Editing a minibinder against SecA

The target is the bacterial protein export ATPase SecA, or a portion of it.

Target sequence: MDLIETERLVLRQQTLEDAAFILALMNDPEWFRYIGDRGIRTYEEARAYIQEGALKMYDRHDFGLYLMELKGDRTPVGICGLIKRDSLDDVDLGFALARAYRGNGYAREAAAATVAYARDVVGLCRVVAIVSPDNTDSLRLLEGLGFSFERLIDYPTGDRVNLLALAI

Starting binder sequence: VRFRRLDRVDPARLSRRDPRIKRIFLVRHRKRGNFVFVRYRDGRSLVARLPEREAEELRRAFRAR

A model of the two together, with the target as the first chain:
């Protein structure tokens, strides 16, 4: 199992047993606002989402969105990882935290480790990130990691979003 | 190049108590192997691939904390 261990976090591959956590995360108001509502409402729908998303990504690319856990008791707090989308030429960085765990620097800690992983383990020369223009906290985080605005793009949800890029 | 990857790191010399170290990351990848990343407070970075035994030793040291 792939694993990234930071000061406070473990990032691991998702499993189907994470479906309850993923369901709760995907139905958080900030998820709806910044990522979009995919209509996933049941445990079985969340299991299918993991199967068709994260698990296929690991199989095809040897990376993907990992589950973020606190190191001590392994409490799930969010997701963070690399995504290859058909709609983009580049691999993008994604992250989301459960509401109770925002404001502790966890997303920045995970994202910094994920960028290092992208550069030195995966061997990427460039990583992008897709962020709603009004998501000021994520923009600040990404700029702090060295990402810079590149262009606006149309996201499949119909929204215009920022594409930020980082050369690595 | 000022910040270069290193081929090996002695895990016995790595300590989170070292005041020069800002961050350490550990990676295990089933196909690509084990890595340790060290970011120093002066801005230098170190990345090294580790044999499985050394990586396990370093992980145990992190968990014992």
């Amino acid at each position: 199992m792939d694993l990234i261990e930071t000061e406070r976090l473990v990032l691991r591959q998702q499993t189907l047993e994470d479906a309850a956590f993923i369901l709760a995360l995907m139905n958080d108001p900030e998820w709806f606002r910044y990522i979009g509502d995919r209509g996933i409402r049941t445990y079985e729908e969340a299991r299918a989402y993991i199967q068709e998303g994260a698990l296929k990504m690991y199989d095809r690319h040897d990376f993907g969105l990992y589950l973020m856990e606190l190191k001590g008791d392994r409490t799930p707090v969010g997701i963070c990882g690399l995504i290859k989308r058909d709609s983009l030429d580049d691999v993008d960085l994604g992250f989301a935290l459960a509401r109770a765990y925002r404001g502790n620097g966890y997303a920045r800690e995970a994202a910094a480790a994920t960028v290092a992983y992208a550069r030195d383990v995966v061997g990427l020369c460039r990583v992008v990130a897709i962020v709603s223009p009004d998501n000021t906290d994520s923009l600040r985080l990404l700029e702090g990691l060295g990402f810079s605005f590149e262009r606006l793009i149309d996201y499949p949800t119909g929204d215009r979003v920022n594409l930020l890029a980082l050369a690595i | 190049v000022r910040f270069r990857r290193l081929d090996r790191v002695d895990p016995a010399r790595l300590s989170r108590r070292d005041p020069r170290i800002k961050r350490i990351f550990l990676v295990r990848h089933r196909k690509r192997g084990n890595f340790v990343f060290v970011r120093y407070r002066d801005g230098r970075s170190l990345v090294a691939r580790l044999p499985e035994r050394e990586a396990e030793e370093l992980r145990r040291a992190f968990r014992a904390r």

Every structure and every effect on binding described here comes from computation, not from experiment.

Is the F25H, L26K, R30K mutant predicted to bind less well than the starting design, our first incumbent? Yes, less well. In the incumbent, F25 on strand 2 rests against the target's T6, A112, A113 and A116, while the backbones of L26 and loop residue R30 hydrogen-bond to the target's E5 and D2. The mutant cannot be placed reliably on the target. A polar histidine may suit the alanine patch poorly, but no single edit can be blamed, and all are dropped.

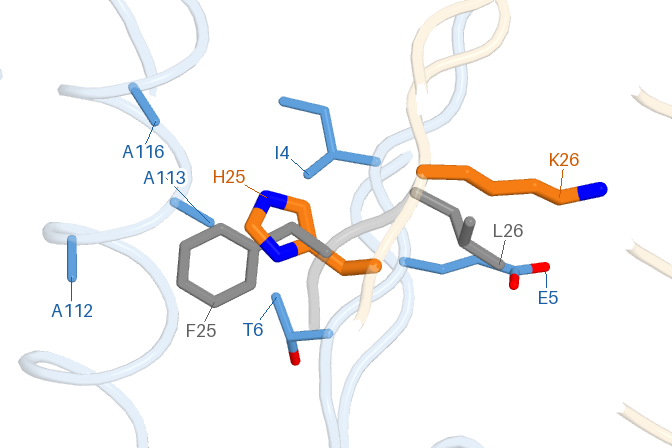
F25H and L26K near the target's E5, T6, A112, A113 and A116, with old side chains gray, new ones orange and target residues blue. Each close-up shows one of several predicted models, with close polar atoms joined by dashes; a bond that most other predictions lack is treated as absent in the text.

Is predicted binding gained or reduced with F37I? Gained. On strand 3, phenylalanine lies against the target's A116, D120 and V121, and isoleucine keeps A116 and D120. Elsewhere, the binder's R59 gains a salt bridge to the target's E5. The smaller hydrophobic side chain may let the sheet settle more comfortably against the target helix. F37I is kept.

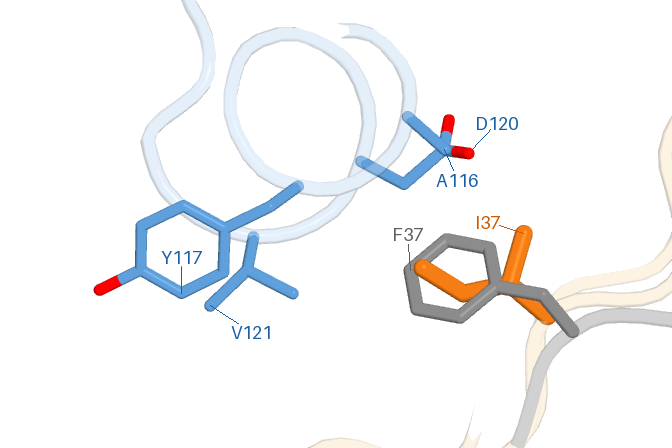
F37I beside the target's A116, Y117, D120 and V121.

Are S45A and V47Y likely to strengthen binding? No, they are predicted to weaken it greatly. Both sit on strand 4, where S45 grazes the target's R119 and V47 leans on its D120. The mutant has no dependable bound structure, so contacts cannot say whether the lost hydroxyl or the added bulk matters. The incumbent stays.

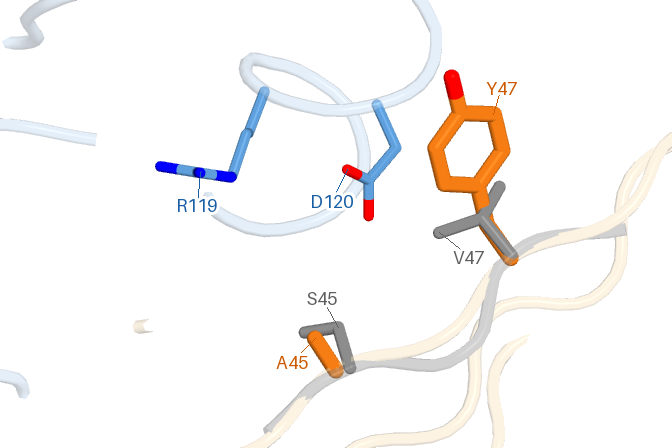
V47Y and S45A near the target's R119 and D120.

Is modelled binding better after R23Y and R30E, or not? Better, yes. On strand 2, R23 puts a positive charge near the target's R108, which the neutral tyrosine only brushes. In the loop, E30 gives up the backbone hydrogen bond to the target's D2. Meanwhile the binder's H29 bonds to the backbone of target D62, and the binder's F62 settles on target T6. Relief of charge repulsion plausibly contributes, and both edits carry forward.

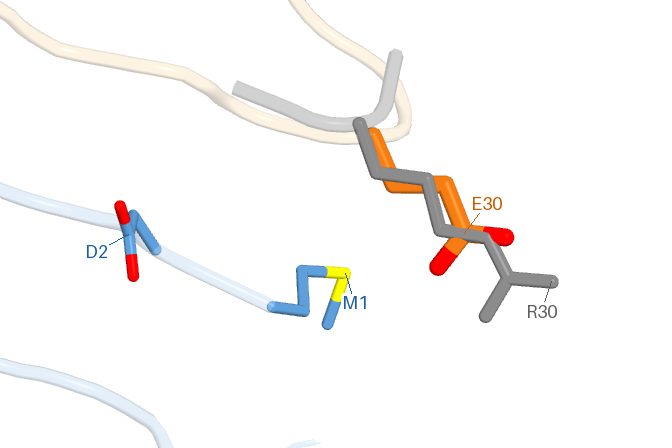
R30E beside the target's M1 and D2.

Where does the F3W, R28Y mutant land relative to the incumbent? Below it in predicted binding. Position 3, on strand 1, loses its faint touch on the target's D120. Y28, on strand 2, keeps the backbone pairing with target L3 and adds packing there. However, the binder's nearby loop rearranges its contacts, with K31 no longer packing against target D62, which may offset the gain. Neither edit is kept.

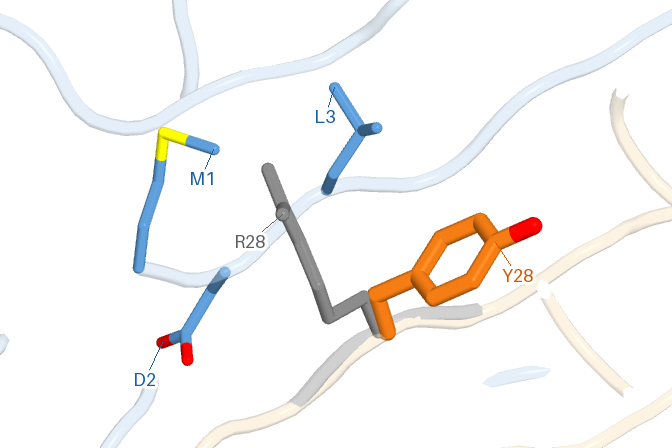
R28Y alongside the target's M1, D2 and L3.

Should the F3N, F25I mutant be considered a downgrade? No, the prediction is essentially a lateral move. N3 gains a hydrogen bond to the target's D120, while I25 reaches only A113 of the target patch that phenylalanine covers. A gain and a loss may cancel, or both may matter little. The incumbent stands.

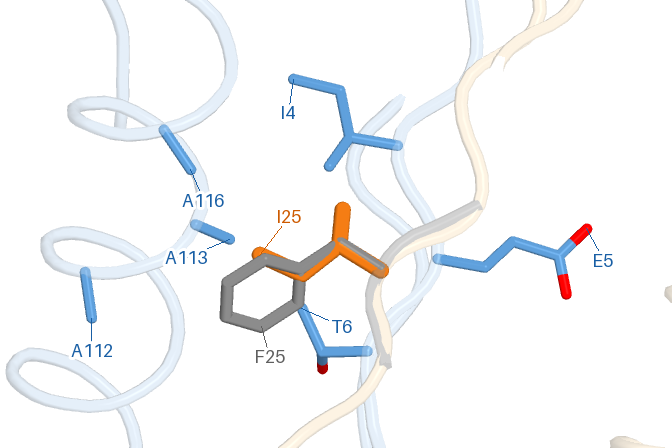
F25I facing the target's T6, A112, A113 and A116.

Would the R39D, V47Y, R49E mutant be expected to bind less well than the incumbent? No, better. On strand 3, R39 sits near the target's equally positive R119, and aspartate turns that encounter into a salt bridge. On strand 4, Y47 lies against target D120 as valine does, and position 49 makes no lasting contact either way. The new charge pair is the likeliest explanation, though it is not tested alone. All three edits are kept, so tyrosine at 47 is tolerated in this setting despite its earlier showing with S45A.

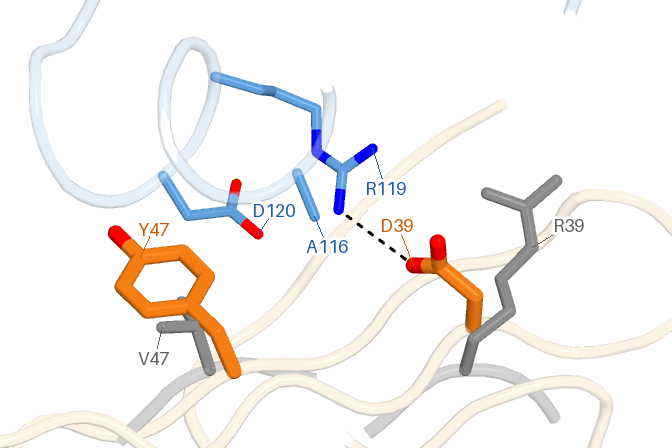
R39D and V47Y by the target's A116, R119 and D120.

Is computed binding gained or reduced with F3S and F35W? Gained. Where F3 has no steady partner, serine hydrogen-bonds to the target's R119 and D120, a charged spot that seems to suit a small polar group. W35, on strand 3, maintains the packing against target V121, and the binder's R32 gains a bond to the backbone of target H61. Both edits join the incumbent, and either could be responsible.

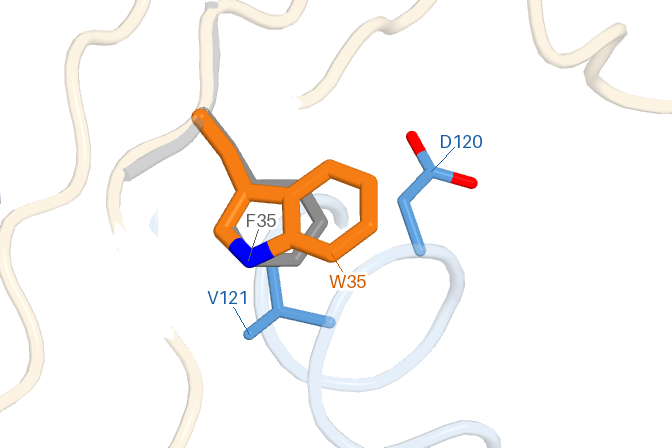
F35W next to the target's D120 and V121.

Are R17Y and F25S likely to strengthen binding? No, the prediction is that they weaken it. Loop position 17 loses its light contact with the target's E7. S25 merely skims the target's I4, E5, A113 and A116, and is probably too small and polar to bury the surface that phenylalanine covers. Both edits are discarded.

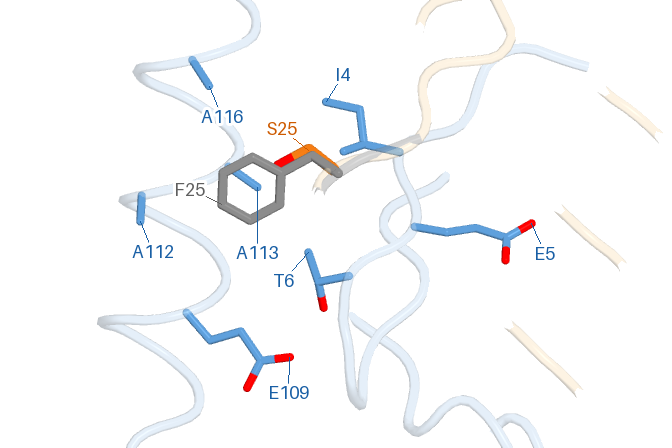
F25S among the target's I4, E5, T6, A112, A113 and A116.

Is predicted binding better after Y23L and F62D, or not? It is far worse. Y23 by now rests on the target's A112, which leucine hardly reaches. On helix 2, the binder's F62 covers target T6, whereas aspartate there forms a salt bridge with target K71 but also approaches the negative E5. The new bridge apparently cannot repay the lost packing and added repulsion, and the incumbent holds.

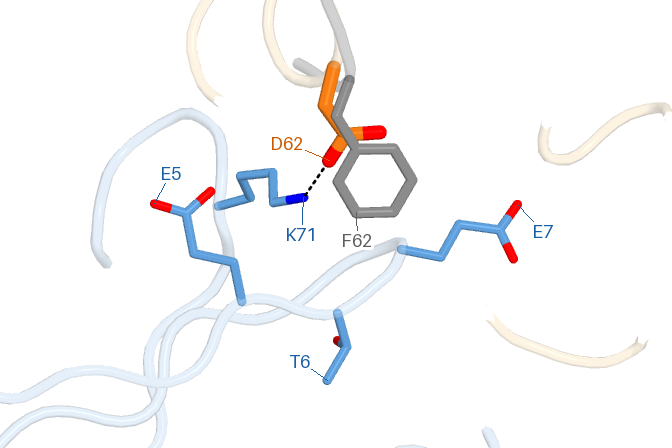
F62D near the target's E5, T6, E7 and K71.

Where does the R17D, R63E mutant land in the predictions? Below the incumbent. R17 lightly touches the target's E7, and R63, on helix 2, its E5. After the edits, D17 has no stable contact, E63 brings a like charge near target E5, and the binder's F62 leaves target T6. This acidic stretch of the target seems a poor place for more negative charge. Neither edit survives.

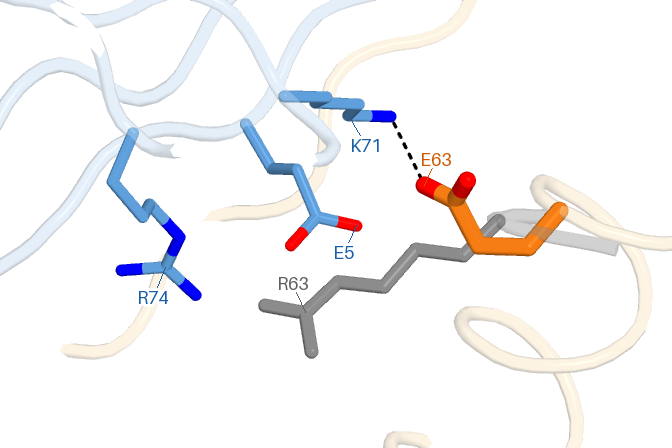
R63E with the target's E5, K71 and R74.

Does the F25L, R63F mutant count as a downgrade? Yes, a predicted downgrade. L25 contacts the target's I4 and A113 but lets go of T6, A112 and A116. F63 lies against the target's T6, E7 and K71, while its neighbor F62 loses its place on T6. The new ring may simply displace an existing contact, though the leucine could also be at fault. The incumbent is unchanged.

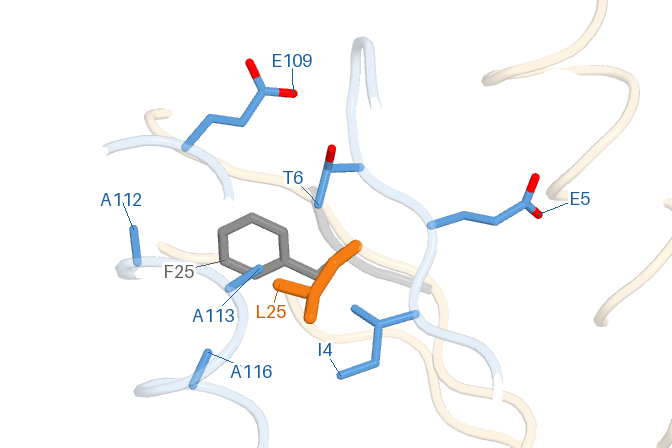
F25L facing the target's I4, T6, A112, A113 and A116.

Is the Y23I, R32L mutant expected to bind less well than the incumbent? Yes, much less well. From its loop, R32 hydrogen-bonds to the backbone of the target's H61 and lies along its V121 and V122. Leucine has no side-chain donor and retains only V121. I23 gives up the tyrosine's contact with target A112, and the binder's F62 again slips off target T6. The losses may add up, and both edits are rejected.

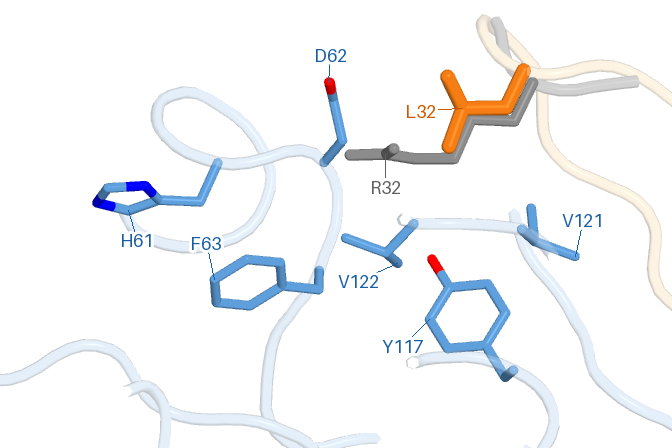
R32L amid the target's H61, D62, Y117, V121 and V122.

Is modelled binding gained or reduced with R17K and K31Y? Reduced, and sharply. The binder's loop residue K31 forms a salt bridge with the target's D62, which neutral tyrosine cannot replace. Neither Y31 nor K17 finds a steady partner, the binder shifts on the target, and its F62 loses target T6. The bridge may help fix the binder's position, though the two edits are not separated. Neither is retained.

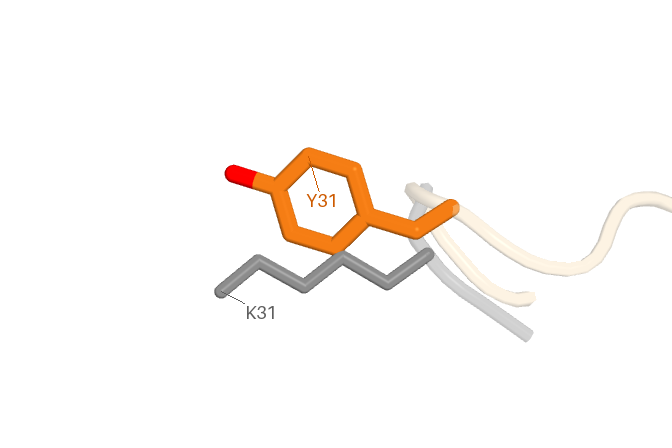
K31Y with the old binder laid onto the new pose, where no target residue is close enough to be drawn.

Are R13L and F25V likely to strengthen binding? Yes, they are predicted to. Position 13, on helix 1, has no lasting target contact before or after, and V25 packs only against target A113, much less than phenylalanine covers. The contacts do not explain the gain, but position 25 evidently need not be aromatic. Both edits enter the incumbent.

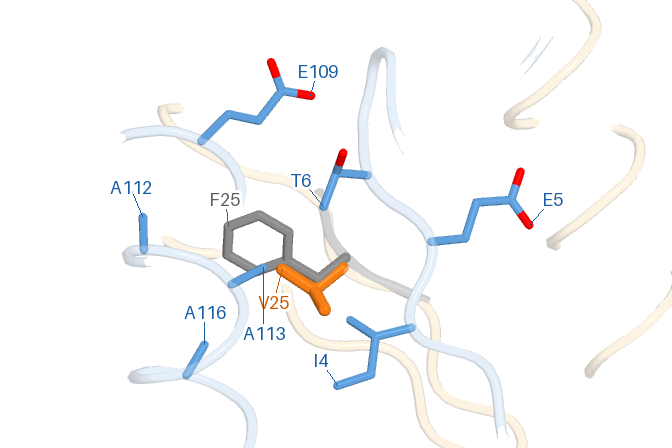
F25V opposite the target's T6, A112, A113 and A116.

Is computed binding better after D39R and F62L, or not? No, it is worse. R39 trades the salt bridge with the target's R119 for a meeting of positive charges. The binder's F62 now spans the target's E5, T6 and E7, and leucine holds none of them steadily, suggesting that hydrophobicity alone is not enough there. Both edits are set aside.

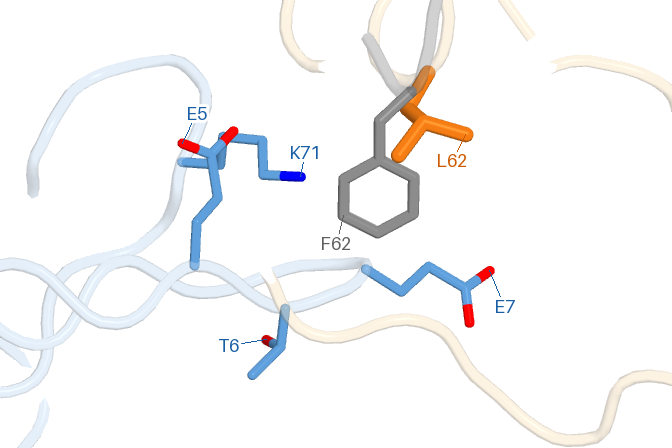
F62L by the target's E5, T6, E7 and K71.

Where does the R59H mutant land relative to the incumbent? Below it, by prediction. On helix 2, R59 only grazes the target's E5, whereas histidine hydrogen-bonds to it. Yet the binder's L26 stops packing against that glutamate, and the binder's R63 comes near the target's positive R74. These changes, or the loss of positive charge beside an acidic patch, may outweigh the new bond. Arginine stays.

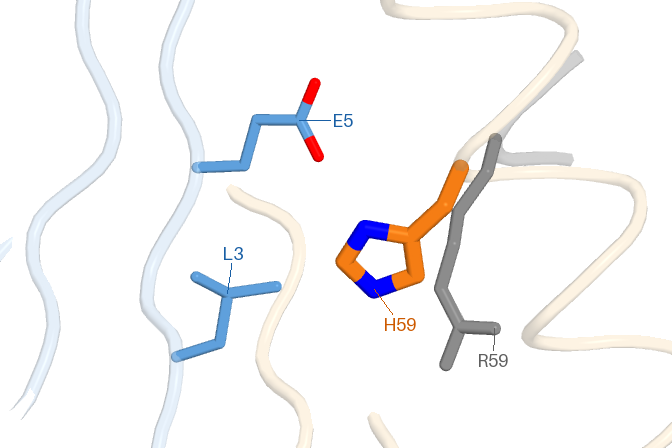
R59H near the target's L3 and E5.

The best design overall carries F3S, R13L, R23Y, F25V, R30E, F35W, F37I, R39D, V47Y and R49E, and is predicted to bind far better than the starting design, with a confidently modelled interface.

Final binder sequence: VRSRRLDRVDPALLSRRDPRIKYIVLVRHEKRGNWVIVDYRDGRSLYAELPEREAEELRRAFRAR

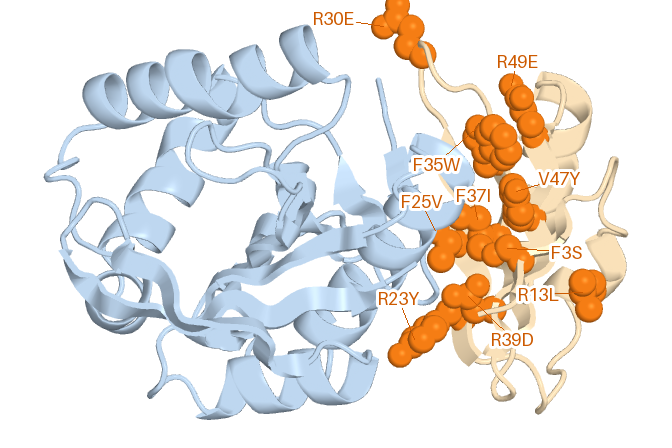
The whole final complex, with the target pale blue, the binder pale orange and side chains that differ from the start as orange spheres.

What does this target want from a binder? The predictions favor a strand that pairs with the target's L3 and E5 through the backbones of binder positions 28 and 26, backed by hydrophobic side chains against the target helix. Binder Y23 meets target A112, V25 meets A113, V27 meets Y117, W35 meets V121, and I37 meets A116 and D120. Among the gains, only isoleucine at 37 is established by a single edit.

Around that core, the predictions favor matched polar groups: serine at 3 for the target's R119 and D120, aspartate at 39 for its R119, lysine at 31 for its D62, and arginine at 32 for the backbone of its H61. Along the target's E5, T6 and E7, they favor phenylalanine at binder position 62 with arginines at 17, 59 and 63. Every mutant that loses this phenylalanine's packing fares worse.

Most edits come in groups, so the cautions are inferences too. The predictions discourage positive charge facing the target's R108 or R119, negative charge near its E5, polar residues at binder position 25, and aliphatic replacements for the binder's Y23, R32 or F62.